# Fitting a minibinder to a Fusobacterium antitoxin

A proline flanked by two serines sits at the heart of this site, offering a small nonpolar ring between side chains that can form hydrogen bonds. It belongs to the target, the Xre-family antitoxin component of a Fusobacterium toxin-antitoxin system. None of these binders has been made or tested, so every structure and outcome is computed.

Target sequence: MPYEIKEIVRILKNKRDSLGLSLRDLSVKTGISPSTLQRYETMETNIPLDKFQIICNVLDLKADELLGDKKNSQNQVKTAARDKKVFDKYSKLDEAKRKIVEALIDSYFDENVEDEED

Starting binder, a 79-residue minibinder: SRERDRERLRRELEEKADKYLDKMDEIDLRLGRDNPEIDELYERGWEYYRKAVQASGDERIRYLRKTIRTYEEMEELAQ

The proline is the target's P34, between S33 and S35. Around it lie the target's helical residues R24, S27, V28, T36, Q38 and R39 and its loop residues G31, I32 and E44. The binder meets this surface with two helices. Each candidate carries one mutation and is compared with the current lead, initially the starting binder.

## Candidate 1: D28N

In which direction does D28N shift affinity for the target?

Prediction: Sharply downward. The binder's D28, on helix 1, packs against and hydrogen-bonds to the target's S35, and holds the target's R39 through a salt bridge and a backbone hydrogen bond. With asparagine, no reliable bound arrangement emerges. Asparagine is similar in size but neutral, which suggests that the negative charge matters. D28 stays.

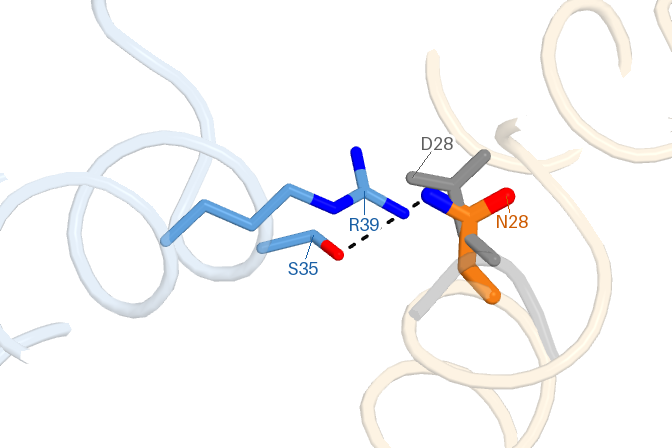
D28N beside the target's S35 and R39, with the old side chain in gray, the new one in orange and target residues in blue. The close-ups each come from a single predicted structure, whose polar contacts are dashed; the text counts only contacts that most of the models share.

## Candidate 2: L21H

How does binding shift, if at all, with L21H?

Prediction: It shifts downward. Leucine on helix 1 rests against the target's R24, and so does histidine, but the binder's W46 loses touch with the target's S27 and V28. A polar ring may suit this spot less well than an aliphatic chain, unsettling the packing nearby. L21 stays.

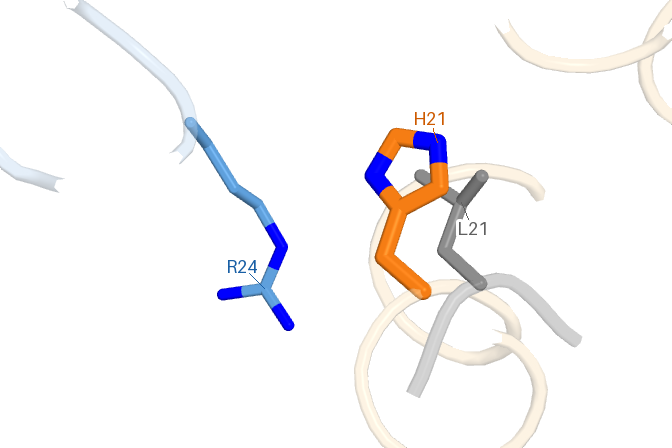
L21H with the target's R24.

## Candidate 3: E43L

Imagine a binder that differs from the current lead only by E43L. How does its affinity compare?

Prediction: It is much lower. E43, on helix 2, forms a hydrogen bond with the target's S33. Leucine's side chain cannot do so, and the complex can no longer be modelled with confidence. This serine probably needs a polar partner, and E43 is kept.

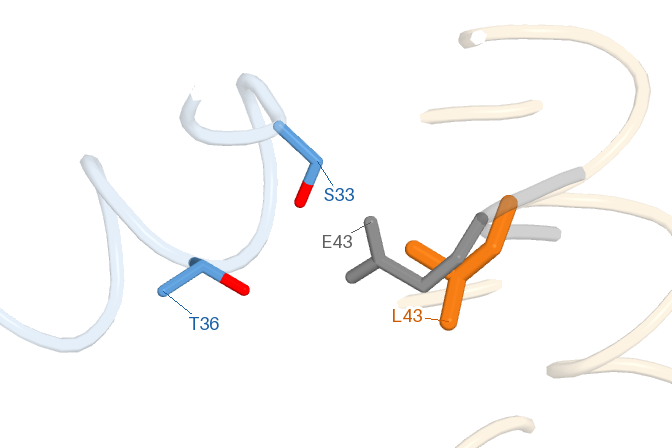
E43L with the target's S33 and T36.

## Candidate 4: R50E

If R50E is the only difference from the current lead, does binding remain the same?

Prediction: No, it decreases. The binder's R50, on helix 2, lies against the target's V28 and G31, while the glutamate version has no dependable placement on the target. A shorter, negatively charged side chain is plausibly a poor cover for this uncharged patch. The mutation is dropped.

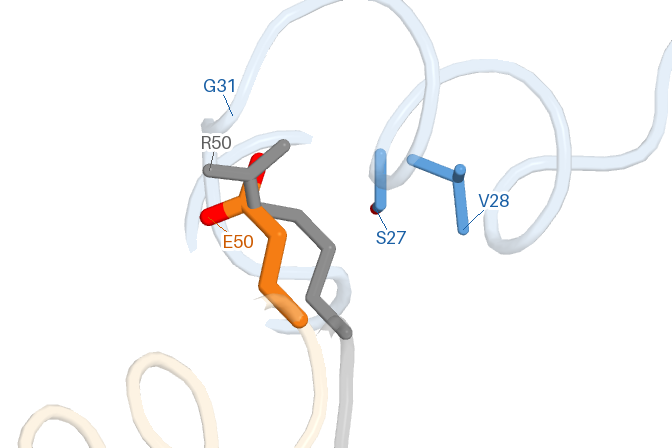
R50E with the target's S27, V28 and G31.

## Candidate 5: W46F

Should W46F be avoided?

Prediction: No, it strengthens binding. Tryptophan on helix 2 spans the target's R24, S27, V28, S33 and P34. Phenylalanine keeps S27, S33 and P34, but trades R24 and V28 for the loop residues G31 and I32. The smaller aromatic ring seems to nestle better against that loop.

Meanwhile the target's R24 gains a contact with the binder's Y49 and loses its salt bridge to the binder's D25. This candidate becomes the current lead.

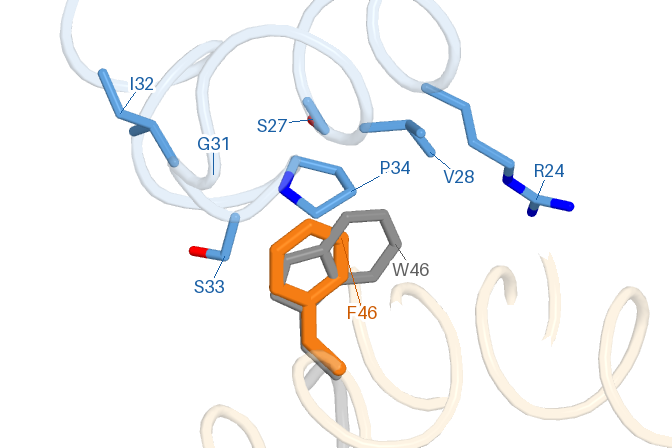
W46F with the target's R24, S27, V28, G31, I32, S33 and P34.

## Candidate 6: Y49W

Which way does Y49W move affinity?

Prediction: Steeply downward. Y49, on helix 2, leans on the target's R24. Tryptophan keeps that contact and reaches the target's V28, while the binder's R33 stops packing against the target's R39. These changes do not readily explain so large a drop, though the bulkier ring may strain the fit. Y49 is retained.

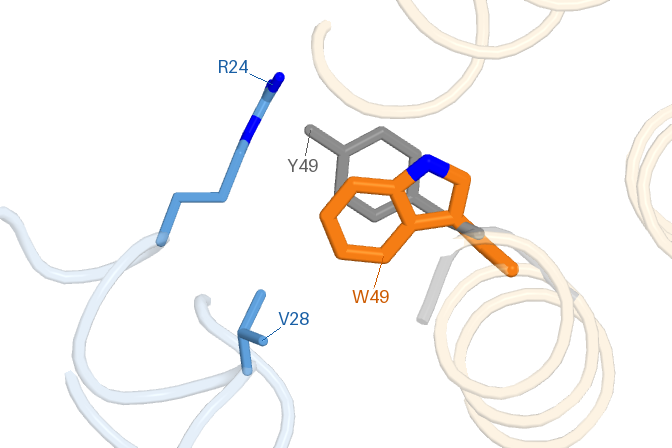
Y49W with the target's R24 and V28.

## Candidate 7: D18M

What happens to binding, if anything, with D18M?

Prediction: It falls a long way. In the current lead, D18 on helix 1 forms a salt bridge with the target's R24, which methionine only grazes. The binder's D25 regains its bridge to R24, but the binder's Y49 loses contact with it. In this setting, methionine apparently offers too little to replace the charge pair. D18 stays.

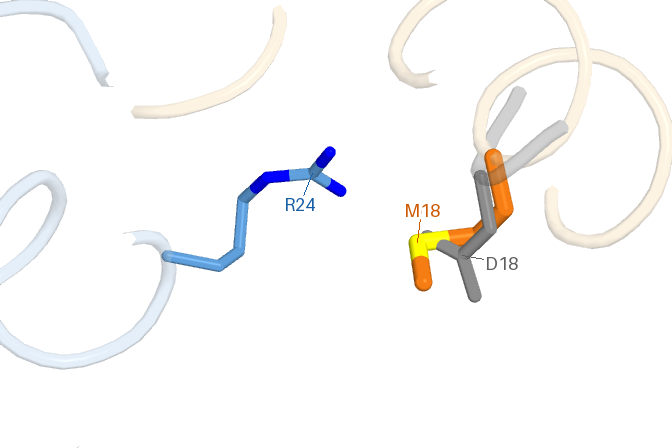
D18M with the target's R24.

## Candidate 8: D25E

Picture the current lead with D25E as its only change. How does its affinity compare?

Prediction: It is far lower. D25, on helix 1, sits against the target's P34. Glutamate does too, and adds a backbone hydrogen bond with the target's S35, so the contacts alone do not account for the loss. With the charge unchanged, the extra length may be hard to accommodate beside the proline. The mutation is discarded.

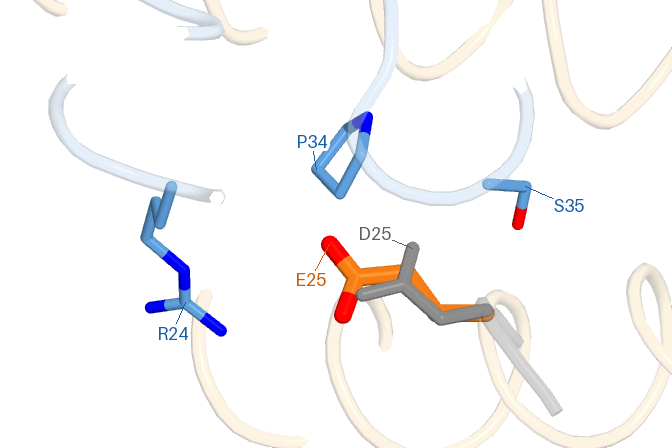
D25E with the target's R24, P34 and S35.

## Candidate 9: R50Y

With R50Y as the sole change, does binding stay the same?

Prediction: No, it increases. In the current lead, R50 covers the target's V28 and G31 and hydrogen-bonds to the backbone of V28. Tyrosine gives up that bond but still covers both residues. Elsewhere, the binder's Y49 gains a hydrogen bond to the target's R24, and the binder's R33 no longer rests on the target's R39.

A broad, neutral ring probably suits the valine and glycine better than either arginine or glutamate. R50Y joins W46F in the current lead.

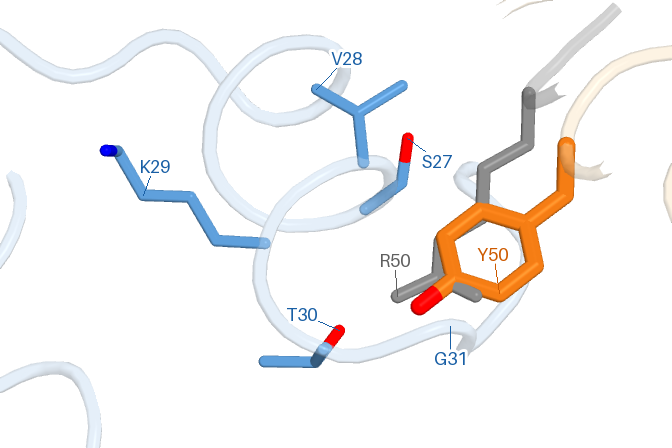
R50Y with the target's S27, V28, K29, T30 and G31.

## Candidate 10: D25T

Is D25T a mutation to avoid?

Prediction: No, it improves binding. Where aspartate touches the target's P34, threonine fits against both P34 and S35. The binder's L21 also comes to rest on P34, and its D18 packs against the target's R24.

Threonine is short and neutral, with a methyl group suited to a proline ring. Together with the glutamate result, this suggests that a compact side chain lets helix 1 settle closer. D25T is carried forward into the current lead.

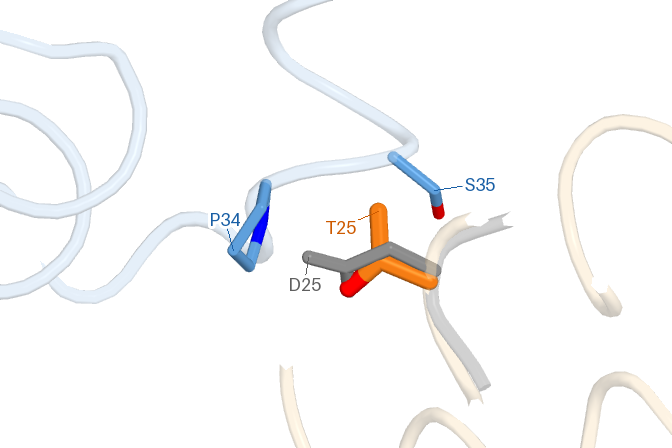
D25T with the target's P34 and S35.

## Candidate 11: L29D

In which direction does L29D push affinity?

Prediction: Downward. L29, on helix 1, lies across the target's S35, Q38 and R39. Aspartate replaces this packing with a hydrogen bond to S35 and forms no salt bridge with R39. The packing of the binder's D18 on the target's R24, and of its L21 on the target's P34, also disappears. Leucine's nonpolar bulk appears to be worth more than the new bond, and L29 stays.

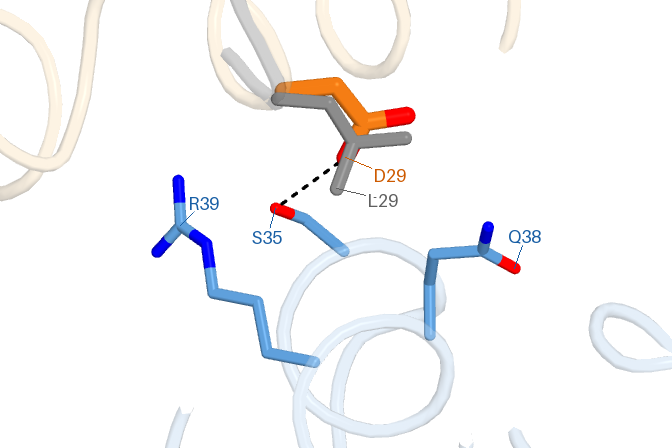
L29D with the target's S35, Q38 and R39.

## Candidate 12: F46L

Does binding shift with F46L, and if so, how?

Prediction: It shifts strongly downward. F46 contacts the target's S27 and the stretch from G31 to P34, whereas leucine reaches only V28 and G31.

Helix 1 shifts too. The binder's T25 leaves the target's S35 and meets R24, while the binder's D28 gains contact with the target's P34 and a hydrogen bond to the S35 backbone. The binder's D18 and L21 lose their packing on R24 and P34, respectively. A flat ring of phenylalanine's size likely seats the binder better than either leucine or tryptophan. F46 is kept.

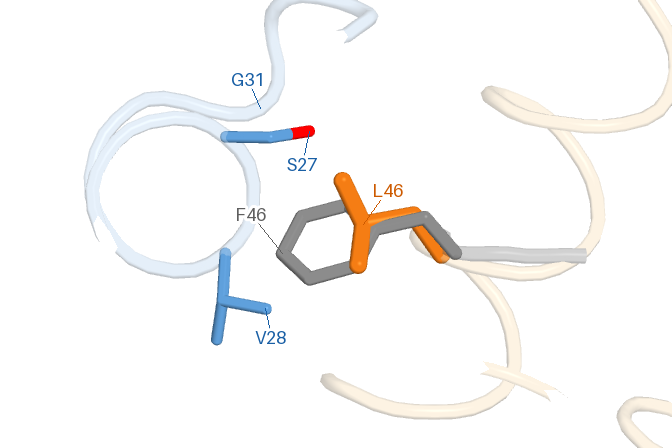
F46L with the target's S27, V28 and G31, the old binder superimposed on the new pose.

## Candidate 13: D28Y

Suppose D28Y alone separates a binder from the current lead. How does its affinity compare?

Prediction: It is much lower. Tyrosine still touches the target's S35 and R39, but without aspartate's hydrogen bonds or salt bridge. The binder's D18 also loses its backbone hydrogen bond with the target's R24, and its E43 loses a hydrogen bond to the target's T36. Tyrosine and asparagine both lack the negative charge, pointing to the R39 salt bridge as an anchor. D28 stays.

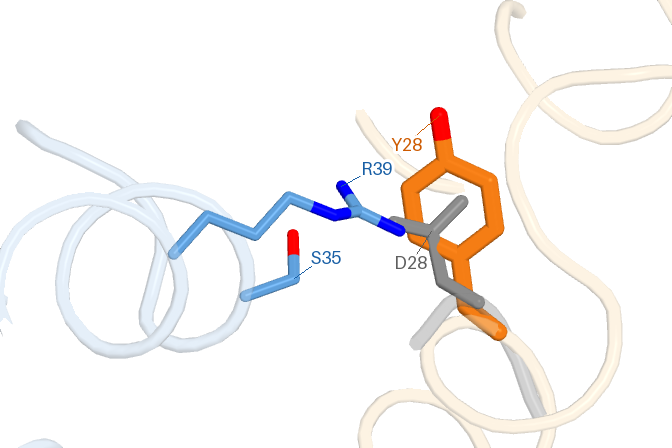
D28Y with the target's S35 and R39.

## Candidate 14: V53N

If V53N is the only mutation, does binding remain the same?

Prediction: Yes, roughly. Valine and asparagine both touch the target's V28 from helix 2, although the binder's D18 loses its backbone hydrogen bond with the target's R24. Position 53 seems to tolerate a small polar side chain. The current lead keeps V53.

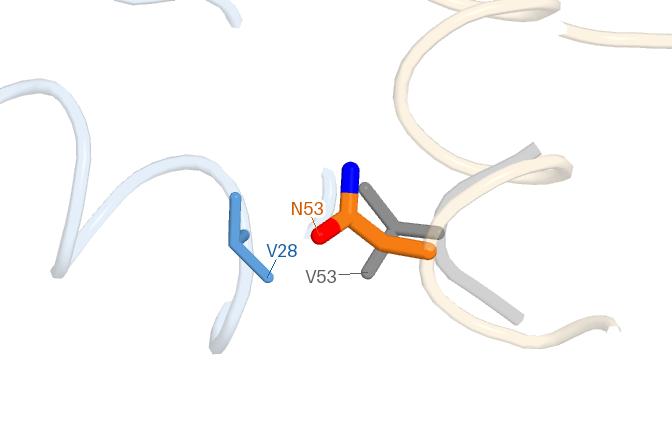
V53N with the target's V28.

## Candidate 15: L21I

Should L21I be avoided?

Prediction: Not necessarily, as binding is about the same. Leucine now rests on the target's P34, while isoleucine contacts the target's R24 instead. Unlike histidine, it preserves the size and aliphatic character of leucine, which may be all this position needs. With no clear gain, L21 stays.

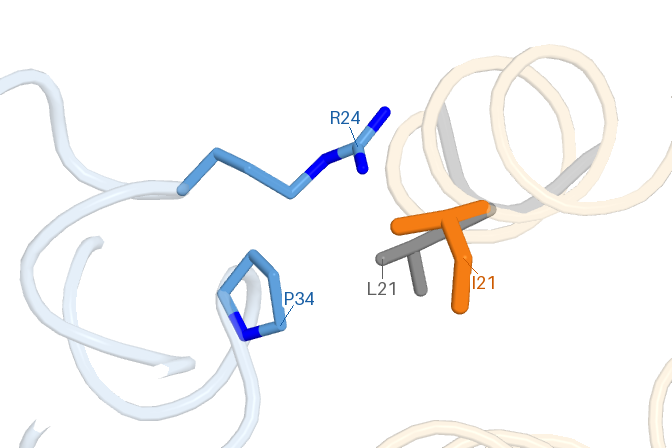
L21I with the target's R24 and P34.

## Candidate 16: D18M

Which way does D18M move affinity in the current lead, which carries W46F, R50Y and D25T?

Prediction: Neither way, to any clear degree. D18 engages the target's R24 through a salt bridge, a backbone hydrogen bond and packing. Methionine keeps only the packing.

In candidate 7, methionine scarcely reaches R24 and predicted binding falls sharply. With R50Y and D25T added, its better contact may offset the missing charge, or the improved interface may depend less on it. The comparison cannot credit either mutation alone. D18 stays.

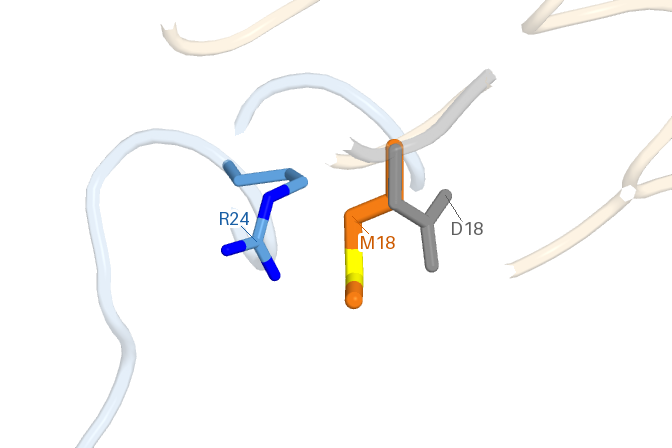
D18M with the target's R24.

## The resulting design

The best design overall is candidate 10, combining W46F, R50Y and D25T. Its predicted binding is far better than that of the starting binder, and its interface is modelled with confidence.

Final sequence: SRERDRERLRRELEEKADKYLDKMTEIDLRLGRDNPEIDELYERGFEYYYKAVQASGDERIRYLRKTIRTYEEMEELAQ

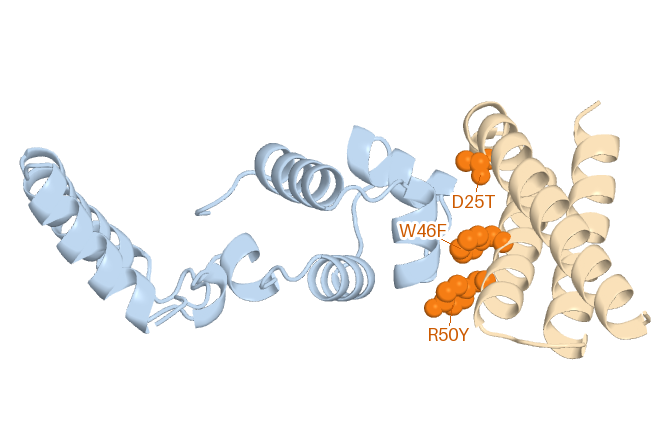
The final complex, with the target in pale blue, the binder in pale orange and the side chains that differ from the start as orange spheres.

## What this target wants

The predictions favor precise polar partners around the target's proline: the binder's D28 for the target's S35 and R39, and its E43 for the target's S33 and T36. Neutral replacements at 28 and leucine at 43 are costly.

Packing carries much of the rest. The models prefer phenylalanine at binder position 46 against the target's G31 to P34 stretch, tyrosine at 50 over V28 and G31, compact threonine at 25 against P34 and S35, and leucine at 29 across S35, Q38 and R39. They disfavor acidic residues at 25, 29 and 50, leucine at 46, and tryptophan at 46 or 49.

The binder's D18 and D22 pair with the target's R24, and aspartate is the safer choice at 18 because methionine's predicted effect depends on the surrounding design. Position 53 accepts valine or asparagine, while at 21 the predictions favor leucine or isoleucine over histidine.